Engineer: The target is the C-terminal domain-containing protein of the transcriptional coactivator p15 (PC4) family from unclassified Elusimicrobiota, possibly just one domain of it.

Target sequence: MRKRIGDPLTIFMNATPVAKIAKTRLEEIRVSVLRNNKVDVRTYFHYPQEPEPKPTKKGLMLSFKYIPQILAAFGKLLKDEKYEFNLLLNETEKEQLKTYTGDYKGARLVHIRSFYRKEGVFQPGKGIAFPRGLLVPVIDALKRAEELKD

Starting nanobody, numbered sequentially: QVQLVESVGGLVQPGDSLRLSCAASGPNFRGLLIAWFRQVPGKEREFVSHIFGKSMTKYADSVEGRFTISRDSAKRTVYLQMNTLAPEDTAAYYCAAGIPVYGLSTRAEDYTSWGQGTLVTVSS

In silico complex, binder last:
Amino acid sequence: MRKRIGDPLTIFMNATPVAKIAKTRLEEIRVSVLRNNKVDVRTYFHYPQEPEPKPTKKGLMLSFKYIPQILAAFGKLLKDEKYEFNLLLNETEKEQLKTYTGDYKGARLVHIRSFYRKEGVFQPGKGIAFPRGLLVPVIDALKRAEELKD
Amino acid sequence: QVQLVESVGGLVQPGDSLRLSCAASGPNFRGLLIAWFRQVPGKEREFVSHIFGKSMTKYADSVEGRFTISRDSAKRTVYLQMNTLAPEDTAAYYCAAGIPVYGLSTRAEDYTSWGQGTLVTVSS
């Protein structure tokens, strides 16, 4: 049994979900607005015999200030499947936040991911990836999140 | 889980206006897409309008320019202002709510909660 502090369910008790997007048969992406005025974008997994899917570690919380740049890049990729991008949304001494395209086993993936510095080199951290085919619902979900911005 | 209660409709003359309200109770009001549908007996429910948040709205072509959907978050209520009513607007009007799986939706099956409906009759 997990400790009360740091329990994933406790963290999301006050989230306002605005979209549920099927990713695979057992996975869905949820976009939620949190009480701290941030947007959570996260993969949820459906376990057999569970009435609701559970959040996974594949996701991150975003400040609303990054959403316009993300939407602009996503919009260009929607209009041109060959468009590629690698945008640095934020950087500190220890962390970067990026959105970028990548190829994996012949599929074009779209990423939103944090990176952390380890031994002078930024390594991939928390994030989410999804195929270009989900751009329309993801763009719509982020626009819905913006409607709830404080 | 969310409960929806429409206002009383009415009998009006062509050219008149009428305002319907839909009061919502229950969880997650902020994140709900709230819609109006209407139904004439023997036909399928027809999308009229929906609203998400403060300003994300959509209208059926047949009502755009005449109907206005709006939201009062403090009262947890959505309104449909119907102007320039015509006999073809006669129907049972239903309030509906949901969290769409794929973007903004105009299909009745994408909504999970429904009001009981209210009759609007426009006659000469």

Analyst: Nothing here is measured; all structures and effects on binding are model predictions.

Engineer: The binder's R30, in CDR1, hydrogen-bonds to the backbone of target L148, and K54, in CDR2, bonds through its backbone to target E147. Do R30F and K54Y sacrifice binding strength?

Analyst: Yes, predicted strength drops, and the variant has no reliable placement on the target. Phenylalanine cannot donate arginine's hydrogen bond, which may matter, though tyrosine's bulk at 54 could also contribute.

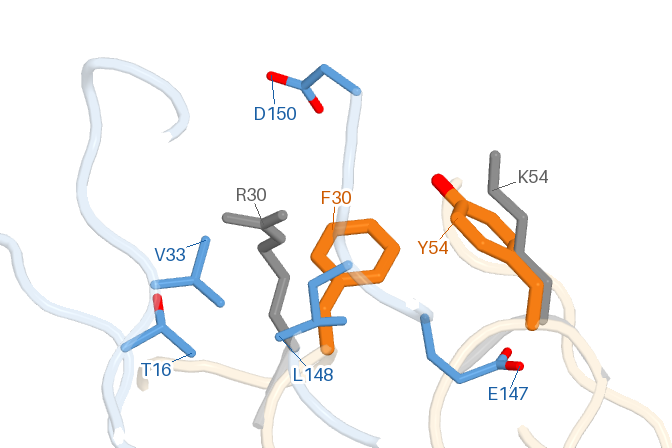
R30F and K54Y, laid onto the earlier pose near target E147, L148 and D150, with old side chains gray, new ones orange and target residues blue. Throughout, dashed lines are the polar contacts of just the one model drawn; the text follows the consensus of the predictions, so the two can differ.

Engineer: Also in CDR1, L33 has no steady contact with the target. Does L33R, with R30L replacing the arginine that bonds to target L148, bring about stronger binding than the starting design's?

Analyst: No, modelled binding weakens, and the pose becomes uncertain. Leucine also lacks a side-chain donor, and an arginine at 33 apparently does not make up for it.

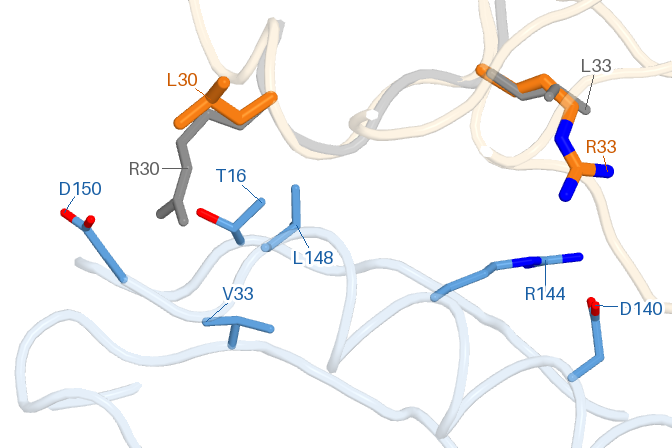
R30L and L33R, with target D140, R144, L148 and D150.

Engineer: Binder N28 rests on target P17, while F52 in CDR2 lies against V18, R144, E147 and L148. Would N28G with F52N disrupt binding?

Analyst: Yes, binding is predicted to suffer, and no dependable pose emerges. The phenyl ring spans a target strand and helix, which a small polar asparagine probably cannot do. Glycine also removes the side chain that meets P17.

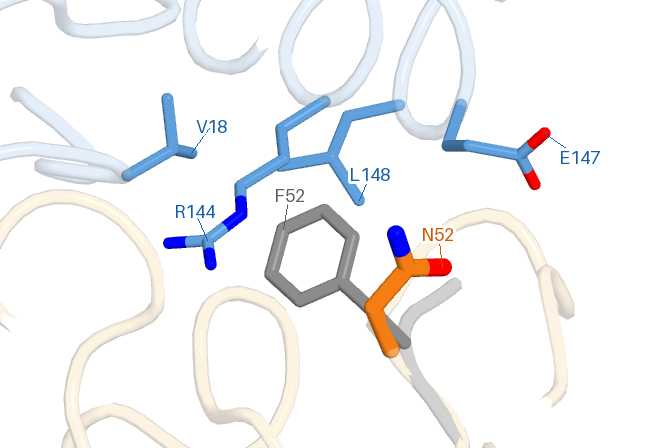
F52N, laid onto the earlier pose beside target V18, R144, E147 and L148.

Engineer: Binder S55, in CDR2, hydrogen-bonds to target E147 through both backbone and side chain. True or false: S55E, with N28D at the contact with target P17, strengthens binding.

Analyst: False; computed binding gets weaker, and the model cannot settle on a pose. Glutamate at 55 would put a negative charge beside E147 in place of a hydrogen-bond donor, a plausible cause, although N28D is not tested separately.

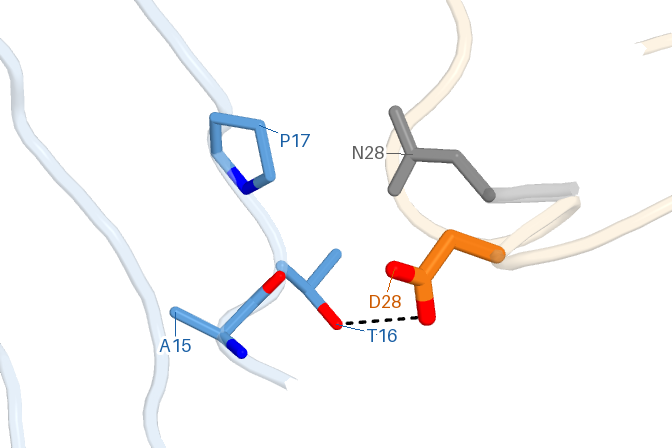
N28D, with target A15, T16 and P17.

Engineer: Binder G53 only grazes target E147, while its neighbor F52 covers V18, R144, E147 and L148. Predict the consequence of F52V and G53T for target engagement.

Analyst: Probably weaker engagement, as the model finds no trustworthy pose. Valine is hydrophobic but has much less reach than phenylalanine, and branched threonine may crowd a loop that glycine lets bend.

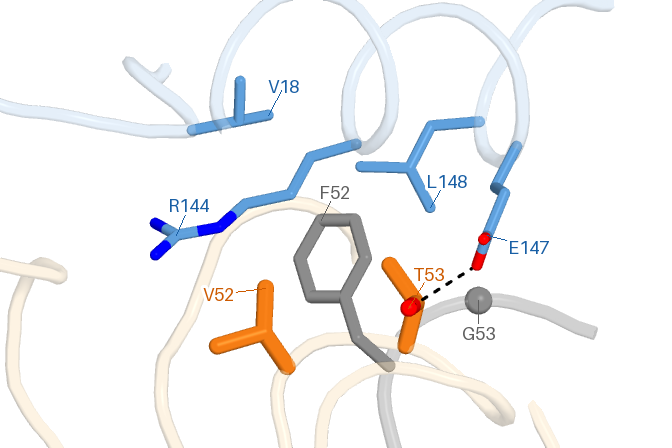
F52V and G53T, with target V18, R144, E147 and L148.

Engineer: In CDR3, Y102 leans on target P137. Does Y102D, together with F52G at the patch around target L148, sacrifice binding strength?

Analyst: Yes, strength is expected to fall, and the binder's position is unresolved. Two aromatic rings disappear at once, so lost packing is a likely explanation, with each one's share unknown.

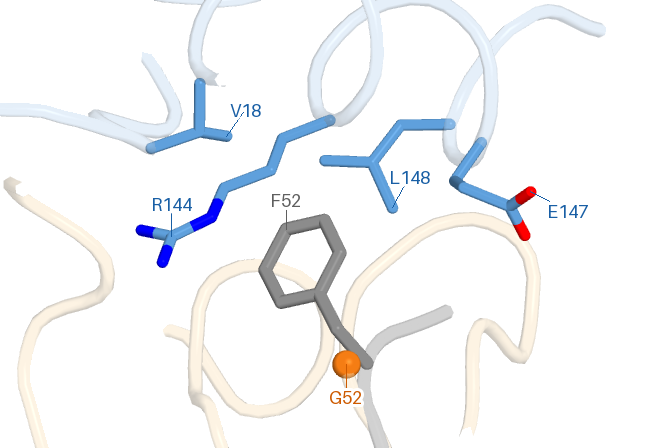
F52G, laid onto the earlier pose beside target V18, R144, E147 and L148.

Engineer: Do G53H and S55N, replacing the glycine that grazes target E147 and the serine bonded to it, bring about stronger binding?

Analyst: No, predicted binding weakens, without a credible pose. Asparagine can still donate hydrogen bonds, but its geometry differs from serine's, and histidine may be too large for position 53.

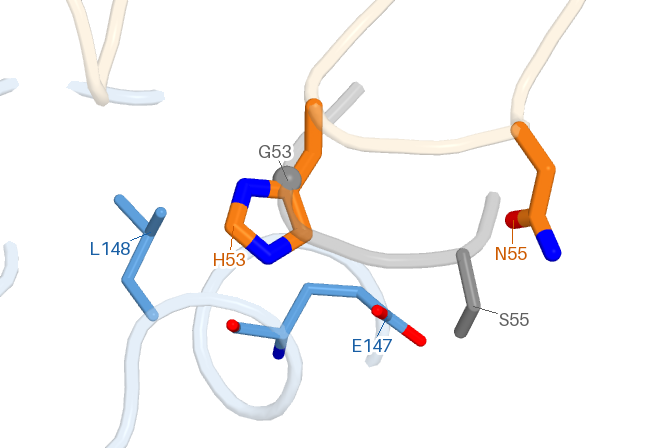
G53H and S55N, with target E147 and L148.

Engineer: Binder V101, in CDR3, brushes target K20, I21 and A22. Would V101Q, with S55R replacing the serine bonded to target E147, disrupt binding?

Analyst: No, the pair enhances predicted binding, and both mutations carry forward. R55 keeps the backbone bond to E147 but loses the side-chain one, and Q101 only lightly touches K20 and R144. Those contacts do not explain the gain. A positive charge near E147 might help, but no salt bridge appears.

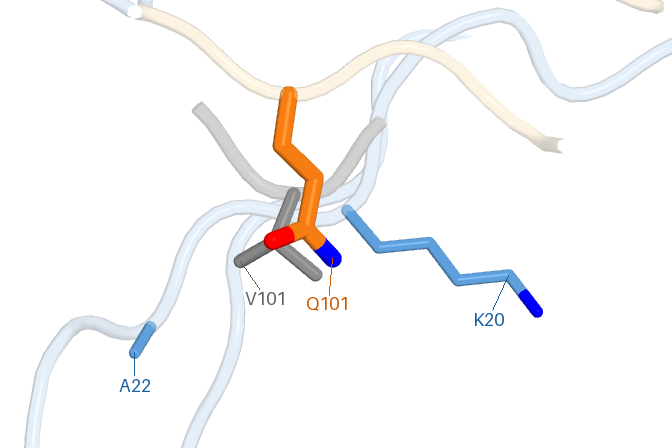
V101Q, with target K20 and A22.

Engineer: In this new best design, Y102 has no steady contact, while F52 still covers target V18, R144, E147 and L148. True or false: F52L with Y102S strengthens binding.

Analyst: False; modelled binding gets much weaker, and the pose is no longer reliable. Leucine preserves hydrophobicity but not the broad, flat ring, so shape may matter at 52.

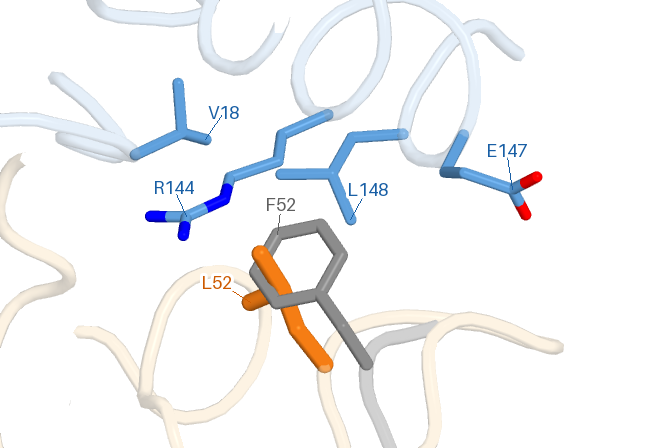
F52L, with target V18, R144, E147 and L148.

Engineer: Predict the consequence of F52L at that same patch when the disengaged Y102 instead becomes glycine, Y102G.

Analyst: Probably far weaker engagement, again with no settled pose in the model. The shared F52L is the natural suspect, but both variants also remove the tyrosine, which could be supporting CDR3.

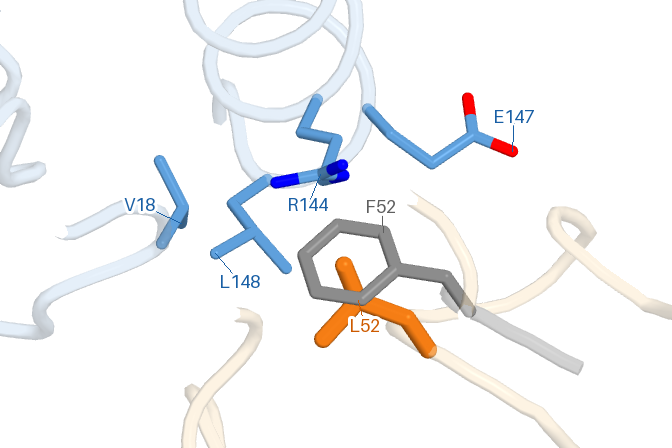
F52L from the variant with Y102G, beside target V18, R144, E147 and L148.

Engineer: Binder Q101 just brushes target K20 and R144, and Y102 holds no steady contact. Do Q101V and Y102R sacrifice binding strength?

Analyst: No, predicted strength improves greatly, and this becomes the best design so far, with R55, V101 and R102. The restored valine now lies along target P17, V18, A19 and K20 and forms a backbone-to-backbone hydrogen bond with K20. R102 itself only skims K20. Valine suits an extended backbone beside a strand, but it made only light contact in the starting design, so its new neighbor may help CDR3 settle there.

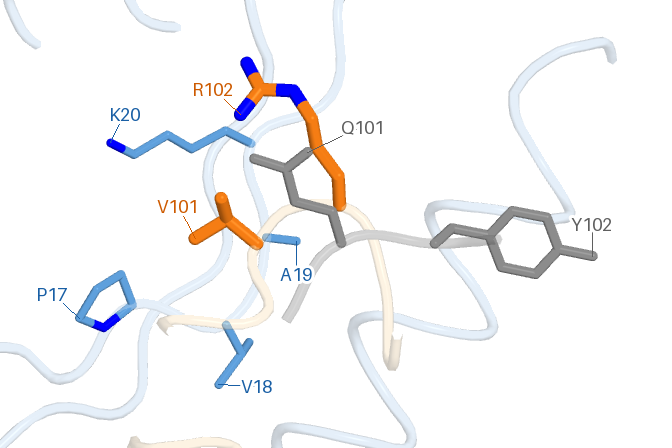
Q101V and Y102R, with the old binder laid onto the new pose beside target P17, V18, A19 and K20.

Engineer: In CDR2, R55 bonds through its backbone to target E147, and M56 rests against K143, R144 and E147. Do R55L and M56E bring about stronger binding than the best design so far?

Analyst: No, computed binding weakens sharply. L55 retains the backbone bond, but E56 sits close to the like charge of E147. Repulsion and the loss of methionine's packing probably outweigh any attraction to K143 and R144, and removing arginine's charge may add to the cost.

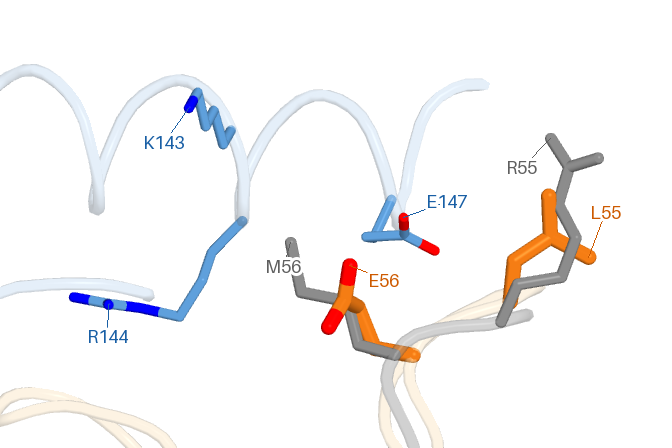
M56E and R55L, with target K143, R144 and E147.

Engineer: Binder F52 now contacts target R144, E147 and L148, while I99 in CDR3 barely reaches P17. Would F52Y with I99R disrupt binding?

Analyst: Yes, binding is predicted to decline. Y52 stays against R144 and L148 but loses E147, and R99 finds no steady partner. The added hydroxyl may shift the ring, while arginine seems less suited than isoleucine to a nonpolar proline.

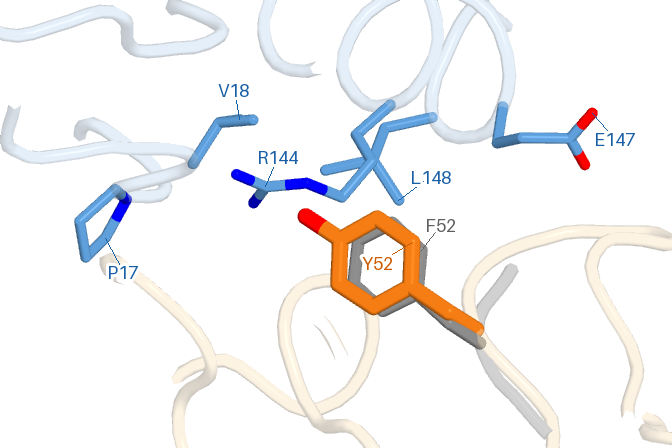
F52Y, with target P17, V18, R144, E147 and L148.

Engineer: Between them, binder F52 and M56 cover target K143, R144, E147 and L148. True or false: F52I with M56K strengthens binding.

Analyst: False; predicted binding gets far weaker, and the model cannot place the binder with confidence. Isoleucine lacks the ring, and lysine, though complementary to E147, would also face the positive K143 and R144. This mixed-charge surface may prefer neutral methionine.

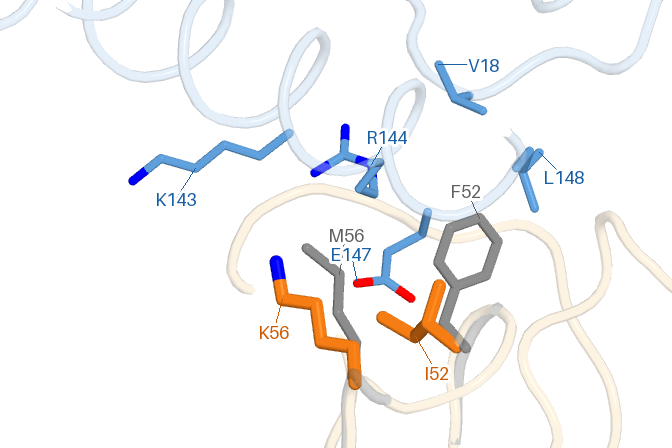
F52I and M56K, laid onto the earlier pose near target K143, R144, E147 and L148.

Engineer: Binder R55 has its backbone bond to target E147, and G98, in CDR3, has no steady contact. Predict the consequence of R55S and G98Y.

Analyst: Probably stronger engagement, by the model's estimate, so both join R102 in the best design so far. Serine regains its side-chain bond to E147 and keeps the backbone one. Y98 makes no steady contact, but neighboring I99 now sits firmly on P17. The tyrosine may brace CDR3, though its effect cannot be separated from the serine's.

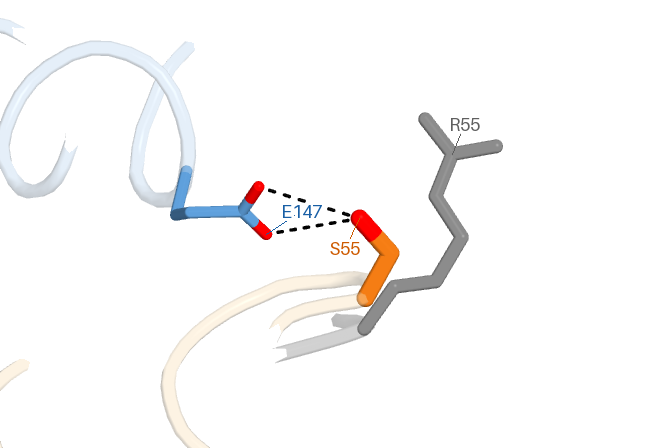
R55S, with target E147.

Engineer: Binder R102 now hydrogen-bonds to the backbone of target K20, and S55 holds E147 through backbone and side chain. Do S55R and R102E sacrifice binding strength?

Analyst: Yes, modelled strength is lost. R55 keeps only the backbone bond, and E102 hardly touches K20. Glutamate might look attractive beside a lysine, but it cannot donate a hydrogen bond to the backbone as arginine can. S55R appeared in an earlier gain, so it is not necessarily the cause here.

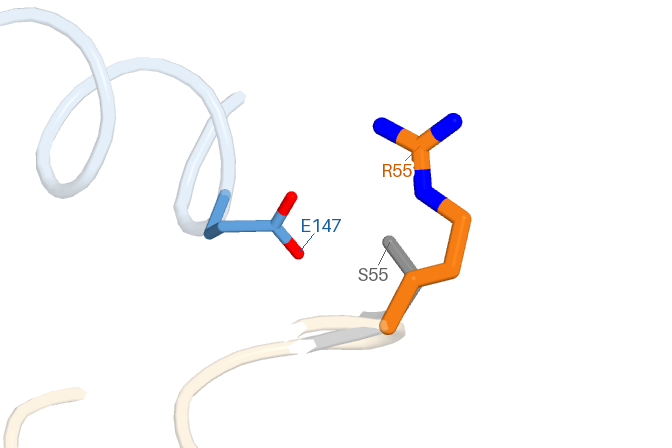
S55R, with target E147.

Engineer: Binder G53 lightly touches target E147 and L148, and R102 bonds to the backbone of K20. Do G53K and R102F bring about stronger binding than the best design so far?

Analyst: No, binding is expected to weaken greatly, and no convincing pose remains. Phenylalanine cannot make the bond to K20, and, as with threonine and histidine, a side chain at 53 may crowd or distort CDR2.

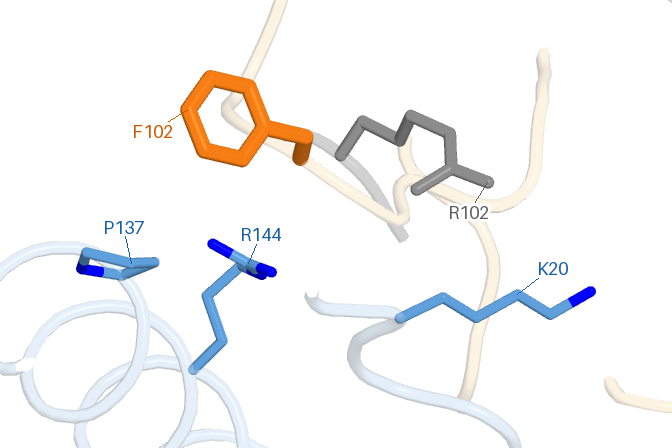
R102F, laid onto the earlier pose near target K20, P137 and R144.

Engineer: Which design is best overall?

Analyst: The one from the R55S and G98Y variant. It differs from the start only by G98Y and Y102R, has a confidently modelled interface and is predicted to bind far better.

Final sequence: QVQLVESVGGLVQPGDSLRLSCAASGPNFRGLLIAWFRQVPGKEREFVSHIFGKSMTKYADSVEGRFTISRDSAKRTVYLQMNTLAPEDTAAYYCAAYIPVRGLSTRAEDYTSWGQGTLVTVSS

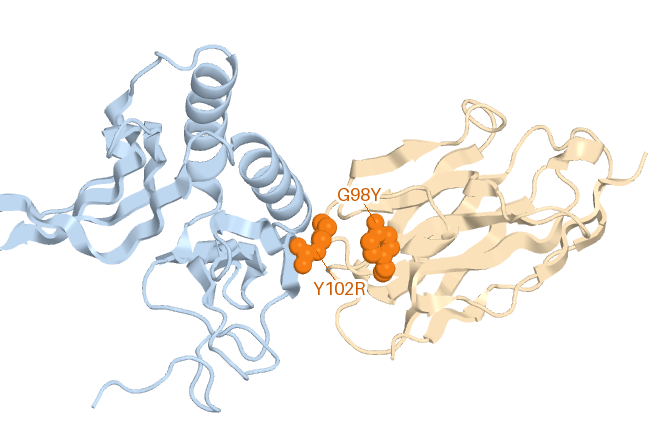
The final complex, with the target pale blue, the binder pale orange and the side chains that differ from the start as orange spheres.

Engineer: What does this target want from a binder?

Analyst: The predictions favor gripping a helix and a strand together. On the helix, target K143, R144, E147 and L148 take nonpolar packing: a phenyl ring at binder 52, neutral methionine at 56 and leucine at 104 against R144. E147 also collects backbone hydrogen bonds from binder 54 to 56, plus one from the hydroxyl of S55, although arginine is tolerated there. Binder R30 supplies a long, positive donor that bonds to the backbone of L148 and forms a salt bridge with D150.

Along the target strand from P17 to K20, the predictions favor hydrophobic side chains at binder 99 and 101, backbone pairing between V101 and K20, and an arginine at 102 donating to K20's backbone. Tyrosine at 98 may help indirectly.

They disfavor replacing F52, giving position 53 a side chain, removing R30, putting acid near target E147 or placing either charge at 56. Because every variant changes two residues, these preferences are inferences from paired mutations.